Side-chain replacements in a minibinder against the ribonuclease VapC

The target was a bacterial VapC, a ribonuclease of the kind found in toxin-antitoxin systems.

Target sequence: MILLDSSAWIEYFTKGPLSKEITHTIKSEEDILVPTIVIFEVYRKIKQLVSAEEGLIATAFLSSFDSIELTREIALSAADLSSEHHLGMADSFILATAQHHNALLITLDHDFIKIPGVKVLKRK

The site considered here was a largely helical surface, comprising Ile26, Lys27 and the stretch from Glu53 to Phe65. The binder was a 66-residue protein with three helices.

Starting binder: QSREVAEKELEKFKRSFQEFKEGKASPDEVERDYKRFMAAFRKSDNSELAEEARKLFVEYEKLKRQ

Predicted starting complex, target first:
């Protein structure tokens, strides 16, 4: 079970340097979780980079996976993680969601490098 | 084999979306069929069919809001 954050999804959609590794991961995993906050971030970023239509098409791909809504339990855990790891709100919700579901968080964001249960993708 | 399965799943999704437009299928039925097609496509690697399906799903989402 894996959970990609918005940085990993953006890399996938823009066919960045790590997109082939991310594609392999998506194809090899049966259970991919998509928090609704990741849908928000992906839509906003693709809309800004390309167009609203391309943003909606990208998020339609995300809708093919298991969508995870924010709950009270996740919100409280996210607040604790935000303080503990000095994470912004979005990152703390994403991490809390991954931990609640025992999913491996996959990200390109180096700020997660020391956090257990997170795989940070790098070029080397 | 996997392309043939993906094509069959795409036709199921198109049919449930058409039935939804006619008031004969629920959002749950359309979304289930979309997810099944997309799962079949992700395993196949080689389908322009996925782009068509994503565009149809965007149309579905717009209609569902109405």
């Amino acid at each position: 079970m894996i959970l990609l954050d918005s940085s990993a999804w953006i890399e996938y959609f823009t066919k960045g340097p790590l997109s082939k590794e991310i594609t392999h991961t998506i194809k090899s995993e049966e259970d991919i979780l998509v928090p609704t906050i990741v849908i928000f971030e992906v839509y906003r970023k693709i809309k800004q980079l390309v167009s609203a239509e391309e943003g909606l098409i990208a998020t339609a791909f995300l809708s093919s996976f298991d969508s995870i809504e924010l709950t009270r339990e996740i919100a409280l855990s996210a607040a604790d993680l935000s303080s503990e790891h000095h994470l912004g709100m979005a990152d703390s919700f994403i991490l809390a969601t991954a931990q609640h579901h025992n999913a491996l968080l996959i990200t390109l964001d180096h700020d997660f490098i020391k956090i257990p249960g997170v795989k940070v993708l790098k070029r080397k | 084999q996997s392309r043939e399965v993906a094509e069959k799943e795409l036709e199921k999704f198109k049919r449930s979306f058409q039935e939804f437009k006619e008031g004969k299928a629920s959002p749950d039925e359309v979304e289930r069929d979309y997810k099944r097609f997309m799962a079949a496509f992700r395993k196949s690697d080689n389908s322009e069919l996925a782009e068509e399906a994503r565009k149809l799903f965007v149309e579905y989402e717009k209609l569902k809001r109405q």

All structures and changes in binding described here were predicted, not measured. Every replacement was made in the binder, and each mutant was built on and compared with the reference, meaning the best design so far. The first reference was the starting binder, which had no reliably modelled position on the target.

The first mutant changed tyrosine 34 to tryptophan, in the second helix, and predicted affinity stayed about level. The larger ring was modelled against the target's Ala60, with a hydrogen bond to its Ser63. These contacts brought no clear advantage, so tyrosine stayed.

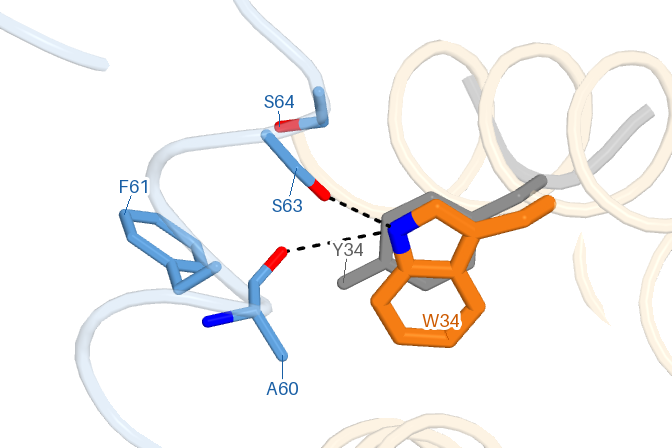
Tyrosine 34 to tryptophan beside target Ala60, Phe61, Ser63 and Ser64, with the old side chain gray, the new one orange and target residues blue. In every panel, a dashed line is a polar contact in that particular model; a bond that most other predictions lack is treated as absent in the text.

Replacing arginine 15 with glutamine, in the first helix, also left predicted binding essentially unchanged. The binder lost a positive charge, but its placement was uncertain with either residue, and the replacement was not kept.

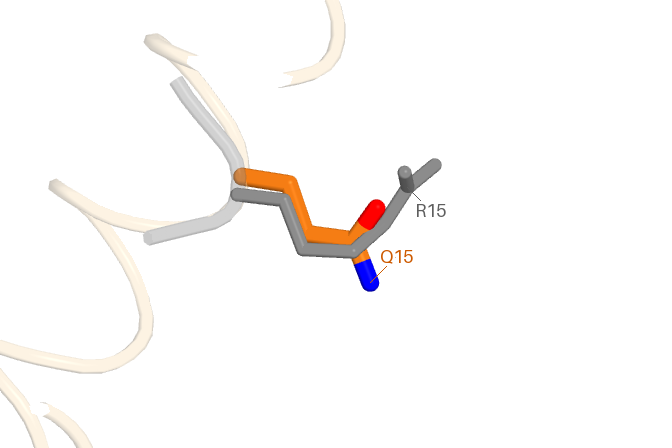
Arginine 15 to glutamine, with no target residue near enough to draw.

Tyrosine 34 to threonine was predicted to impair binding. Threonine is small and suits a helix poorly, and either property might have mattered, but there was no dependable model of the complex to check.

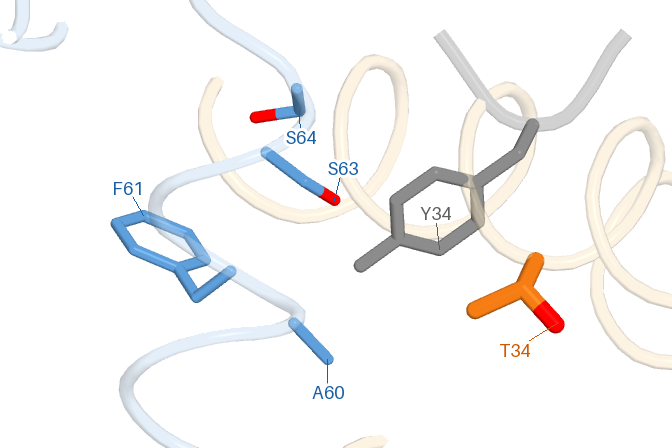
Tyrosine 34 to threonine, with target Ala60, Phe61, Ser63 and Ser64.

Further along the second helix, arginine 42 to glutamate came out behind in the prediction. This replacement reversed the charge and shortened the side chain. Neither version settled convincingly on the target, so no particular contact could be blamed.

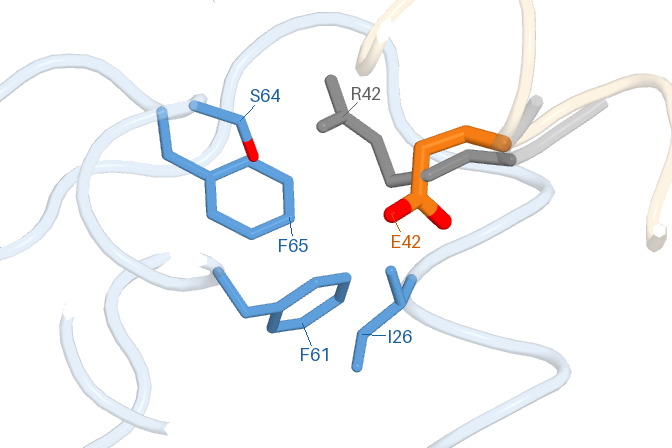
Arginine 42 to glutamate, with target Ile26, Phe61, Ser64 and Phe65.

Tyrosine 34 to isoleucine scored about the same as the reference, and the binder's position remained unresolved. Isoleucine branches close to the backbone, as threonine does, but is larger and wholly nonpolar. Hydrophobic bulk may therefore have counted for more here than an aromatic ring. The reference was unchanged.

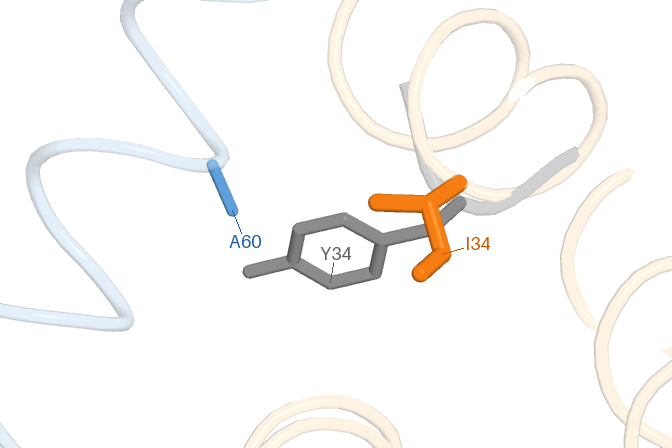
Tyrosine 34 to isoleucine near target Ala60, with the old binder superimposed on the new pose.

With arginine 42 changed to methionine, predicted affinity fell. Again there were no trustworthy contacts to compare. Since methionine is long, flexible and neutral, the result suggested that glutamate's negative charge had not been the whole problem, and that arginine itself supplied something useful.

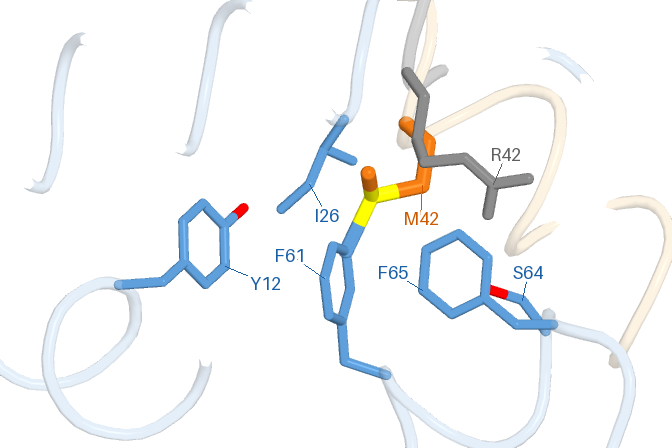
Arginine 42 to methionine, with target Tyr12, Ile26, Phe61, Ser64 and Phe65.

A double mutant, lysine 43 to tyrosine in the second helix and glutamate 61 to tyrosine in the third, was inferior by the score. Trading charged side chains for aromatic ones did not produce a well-defined complex, and the two effects could not be separated.

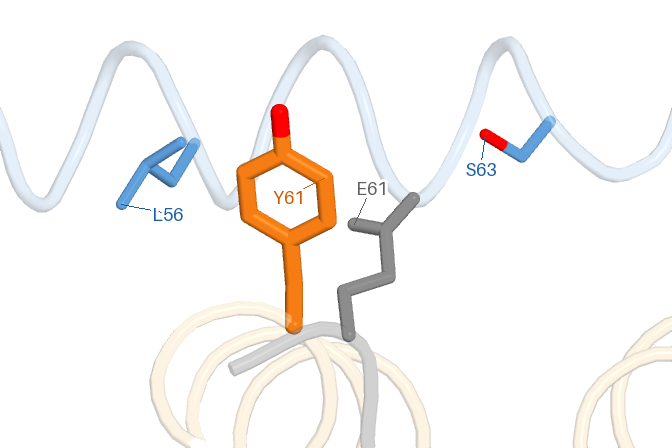
Glutamate 61 to tyrosine, with target Leu56 and Ser63.

Arginine 54 to glutamine, in the third helix, was predicted to improve binding. The binder now took up a well-defined position, with Gln54 resting against the target's Phe61. A shorter, neutral side chain was probably easier to accommodate on this hydrophobic patch than arginine, whose charge is costly to shield from water. This mutant became the reference.

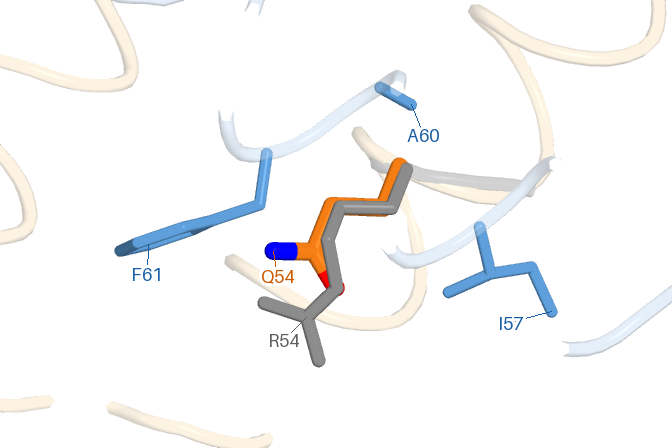
Arginine 54 to glutamine, with target Ile57, Ala60 and Phe61.

The next mutant combined arginine 42 to glutamine, aspartate 45 to asparagine, lysine 55 to glutamate and phenylalanine 57 to leucine. Its predicted affinity fell sharply. In the reference, Arg42 hydrogen-bonded to the target's Ser64 and lay against its Phe65, while Asp45, in the loop after the second helix, formed a salt bridge with target Lys27. In the third helix, Lys55 grazed target Ile57, and Phe57 covered target Ala60 and Ser63. The mutant could no longer be placed reliably. Earlier results made the loss of Arg42 a suspect, but any of the replacements could have contributed.

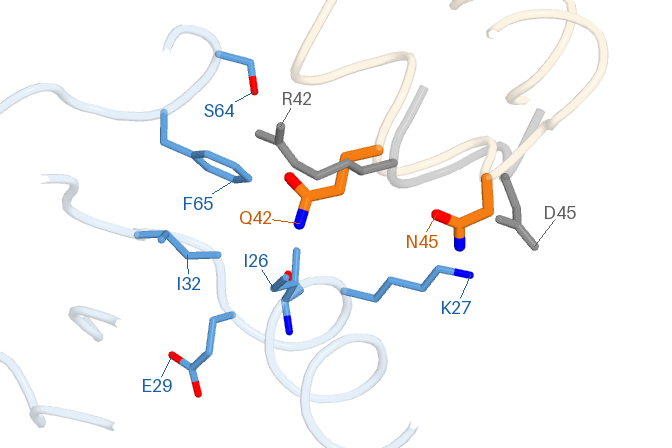
Arginine 42 to glutamine and aspartate 45 to asparagine, superimposed on the earlier design's pose, with target Ile26, Lys27, Ser64 and Phe65 among the residues drawn.

Changing glutamine 54 to asparagine together with valine 58 to asparagine gave what was expected to be a much weaker binder. Gln54 had met the target's Phe61, and Val58, a helical turn away, had nestled against its Leu56 and Ile57. With both replaced, the binding arrangement became uncertain. Asparagine is short, polar and unfavorable in helices, so the pair plausibly both uncovered the greasy patch and loosened the third helix.

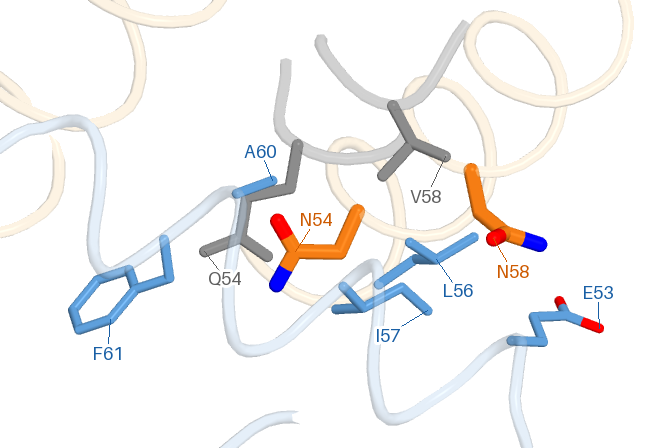
Valine 58 and glutamine 54 each changed to asparagine, with target Glu53, Leu56, Ile57, Ala60 and Phe61.

Glutamate 29 to glutamine, glutamate 48 to aspartate, leucine 56 to alanine and phenylalanine 57 to tyrosine together made little difference to predicted binding. Binder positions 29, 48 and 56 had no lasting contact with the target before or after. Tyr57 covered the target's Ala60 and Ser63 just as phenylalanine had, with no evident gain from its hydroxyl. The set was not retained.

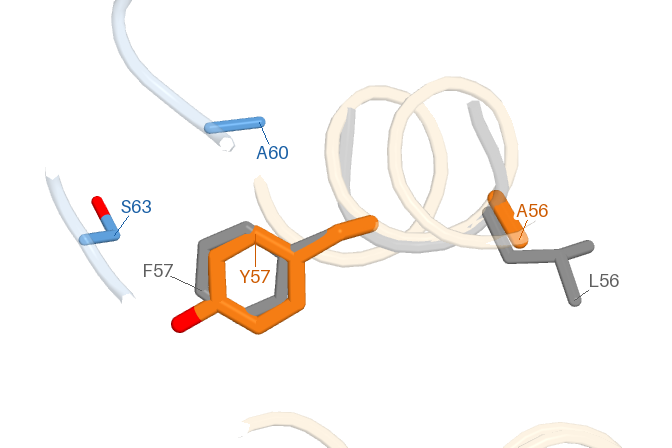
Phenylalanine 57 to tyrosine and leucine 56 to alanine, with target Ala60 and Ser63.

A mutant carrying tyrosine 34 to isoleucine, methionine 38 to serine, arginine 42 to tryptophan and lysine 62 to leucine came out far behind in the prediction. In the reference, Tyr34 hydrogen-bonded to the backbone of target Ala60 and leaned on that residue, Ser63 and Ser64. Met38 lay across the target's Phe61 and Ser64, Arg42 engaged its Ser64 and Phe65, and Lys62 only brushed its Leu56. The mutant had no dependable placement. Positions 34, 38 and 42 line one face of the second helix, so much of that helix's contact surface had been altered at once, and no single replacement could be held responsible.

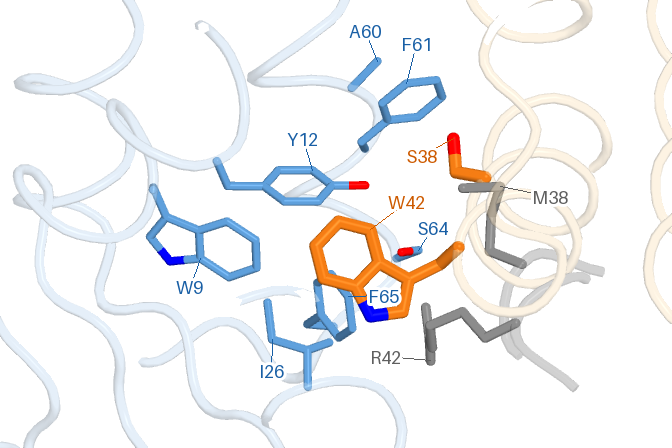
Arginine 42 to tryptophan and methionine 38 to serine, with target Ile26, Ala60, Phe61, Ser64 and Phe65 among the residues drawn.

When glutamate 51 was changed to arginine, in the third helix, predicted affinity rose. The glutamate had made no persistent contact, whereas Arg51 formed a salt bridge with the target's Glu54. The gain probably came from offering this acidic edge of the site an opposite charge on a long side chain. The mutant became the reference.

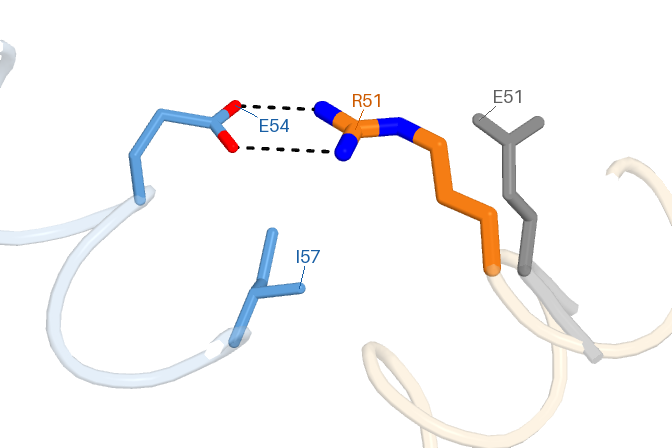
Glutamate 51 to arginine, with target Glu54 and Ile57.

Lysine 12 to arginine in the first helix, paired with alanine 53 to glycine in the third, was superior by the score. Neither position held a contact with the target before or after, so the contacts did not explain the result. Both replacements were carried into the new reference.

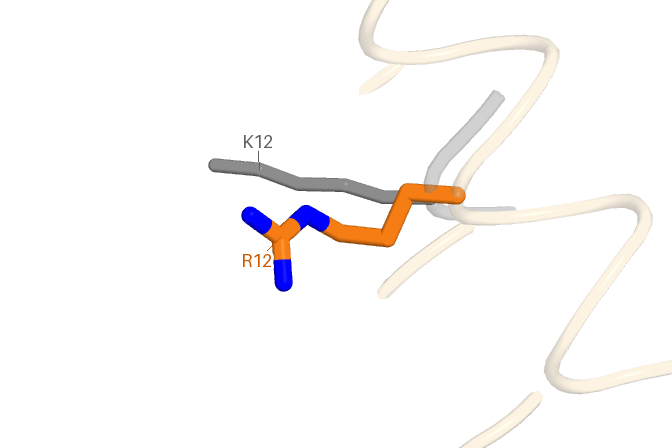
Lysine 12 to arginine, with no target residue within drawing range.

Glutamine 1 to serine had no appreciable effect on predicted affinity. Both are polar, and neither engaged the target from the binder's amino terminus. Glutamine remained.

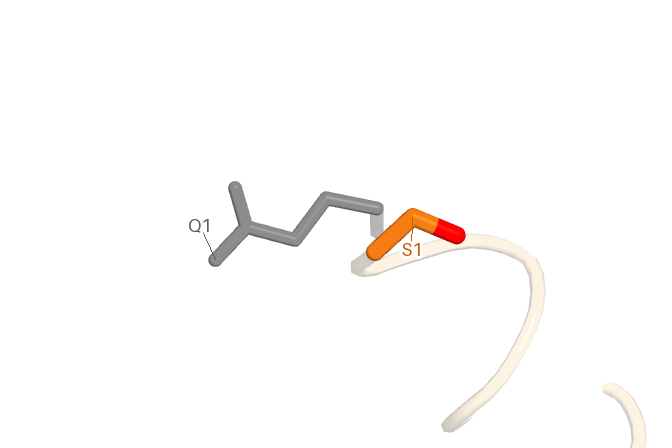
Glutamine 1 to serine, with no target residue close enough to show.

Another mutant combined lysine 8 to alanine, phenylalanine 41 to alanine, glutamine 54 to leucine and phenylalanine 57 to tyrosine. It was expected to be a stronger binder. Gln54 had by now been touching the target's Ile57 and Phe61, and Leu54 reached its Ala60 as well. Tyr57 preserved the ring's contacts with target Ala60 and Ser63, while positions 8 and 41 stayed out of the interface. Elsewhere, Arg42 gained packing against target Phe61, and Tyr34 lost its packing against target Ala60 but kept the hydrogen bond. Leucine's fit to a nonpolar patch was an appealing explanation, although it was never tested alone. The whole set entered the reference.

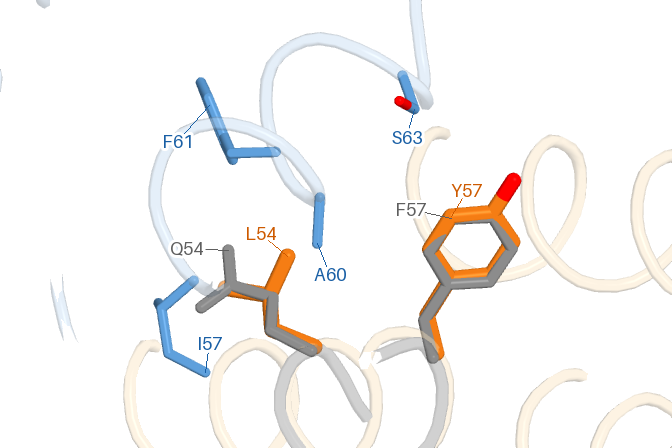
Glutamine 54 to leucine and phenylalanine 57 to tyrosine, with target Ile57, Ala60, Phe61 and Ser63.

On its own, arginine 42 to glutamine was predicted to impair binding. Arginine had stretched along the target's Phe61 and Phe65 and hydrogen-bonded to its Ser64. Glutamine lost these contacts and merely skimmed target Lys27. Taken with glutamate and methionine, this suggested that the position needed arginine's combination of reach, a flat charged tip suited to aromatic rings, and hydrogen-bond donors. Arginine stayed.

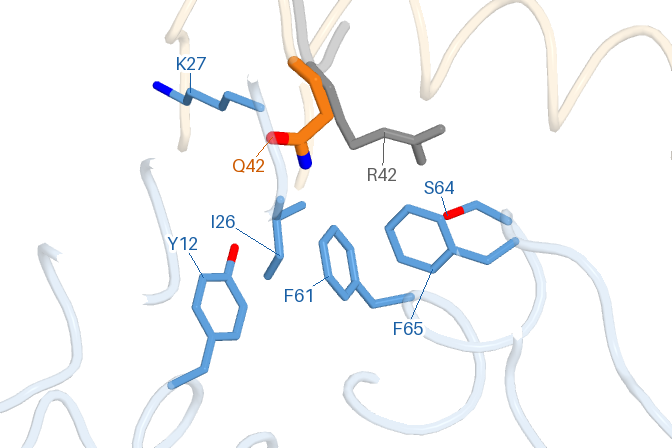
Arginine 42 to glutamine, with target Tyr12, Ile26, Lys27, Phe61, Ser64 and Phe65.

Tyrosine 34 to phenylalanine, made with glutamate 48 to aspartate, drew roughly level with the reference in the prediction. Lacking the hydroxyl, Phe34 gave up the hydrogen bond to the backbone of target Ala60 but still rested on target Ser64. Position 48 remained out of contact. The hydrogen bond thus appeared dispensable, and neither replacement was adopted.

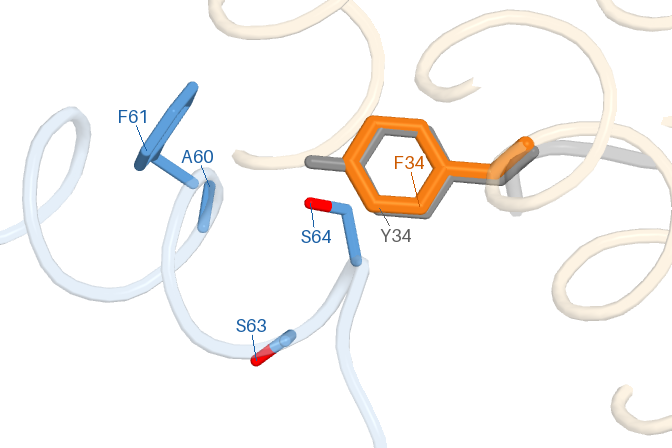
Tyrosine 34 to phenylalanine, with target Ala60, Phe61, Ser63 and Ser64.

Aspartate 45 to asparagine left predicted affinity much as it was. The salt bridge with the target's Lys27 gave way to a hydrogen bond with the same residue, so a neutral acceptor seemed to serve this loop position about as well as a charge. The reference kept aspartate.

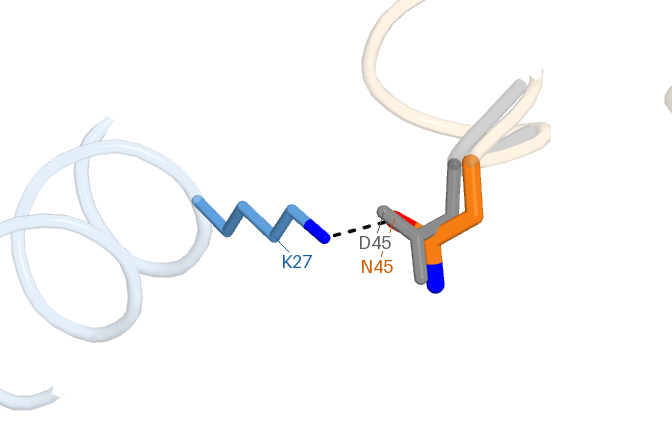
Aspartate 45 to asparagine, with target Lys27.

The best design overall was therefore the reference carrying Ala8, Arg12, Ala41, Arg51, Gly53, Leu54 and Tyr57. It came out far ahead of the starting binder in the prediction, and its interface was modelled with confidence.

Final binder: QSREVAEAELERFKRSFQEFKEGKASPDEVERDYKRFMAAARKSDNSELAREGLKLYVEYEKLKRQ

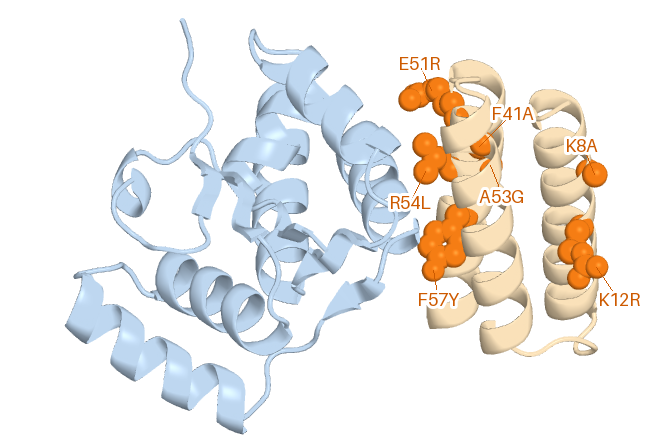
The whole final complex, with the target pale blue, the binder pale orange and side chains that differ from the start as orange spheres.

The predictions favored a binder that covered the target's hydrophobic patch of Leu56, Ile57, Ala60 and Phe61 with uncharged side chains. On the binder's third helix, this meant leucine or glutamine in place of arginine at 54, a nonpolar residue such as valine at 58, and an aromatic ring at 57 over target Ala60 and Ser63. On the second helix, Met38 covered target Phe61 and Ser64, and position 34 tolerated several bulky residues. The preferences at 38, 57 and 58 were less certain, because those positions were only changed alongside others. Binder Lys35 and Lys55 added packing against target Ser64 and Ile57, respectively.

Around that patch, the predictions favored arginine at binder position 42 for target Phe61, Ser64 and Phe65, arginine at 51 for target Glu54, and either aspartate or asparagine at 45 for target Lys27. They argued against replacing Arg42, shrinking position 34 to threonine, or putting short polar residues at both 54 and 58, where the binder faced the target's hydrophobic patch.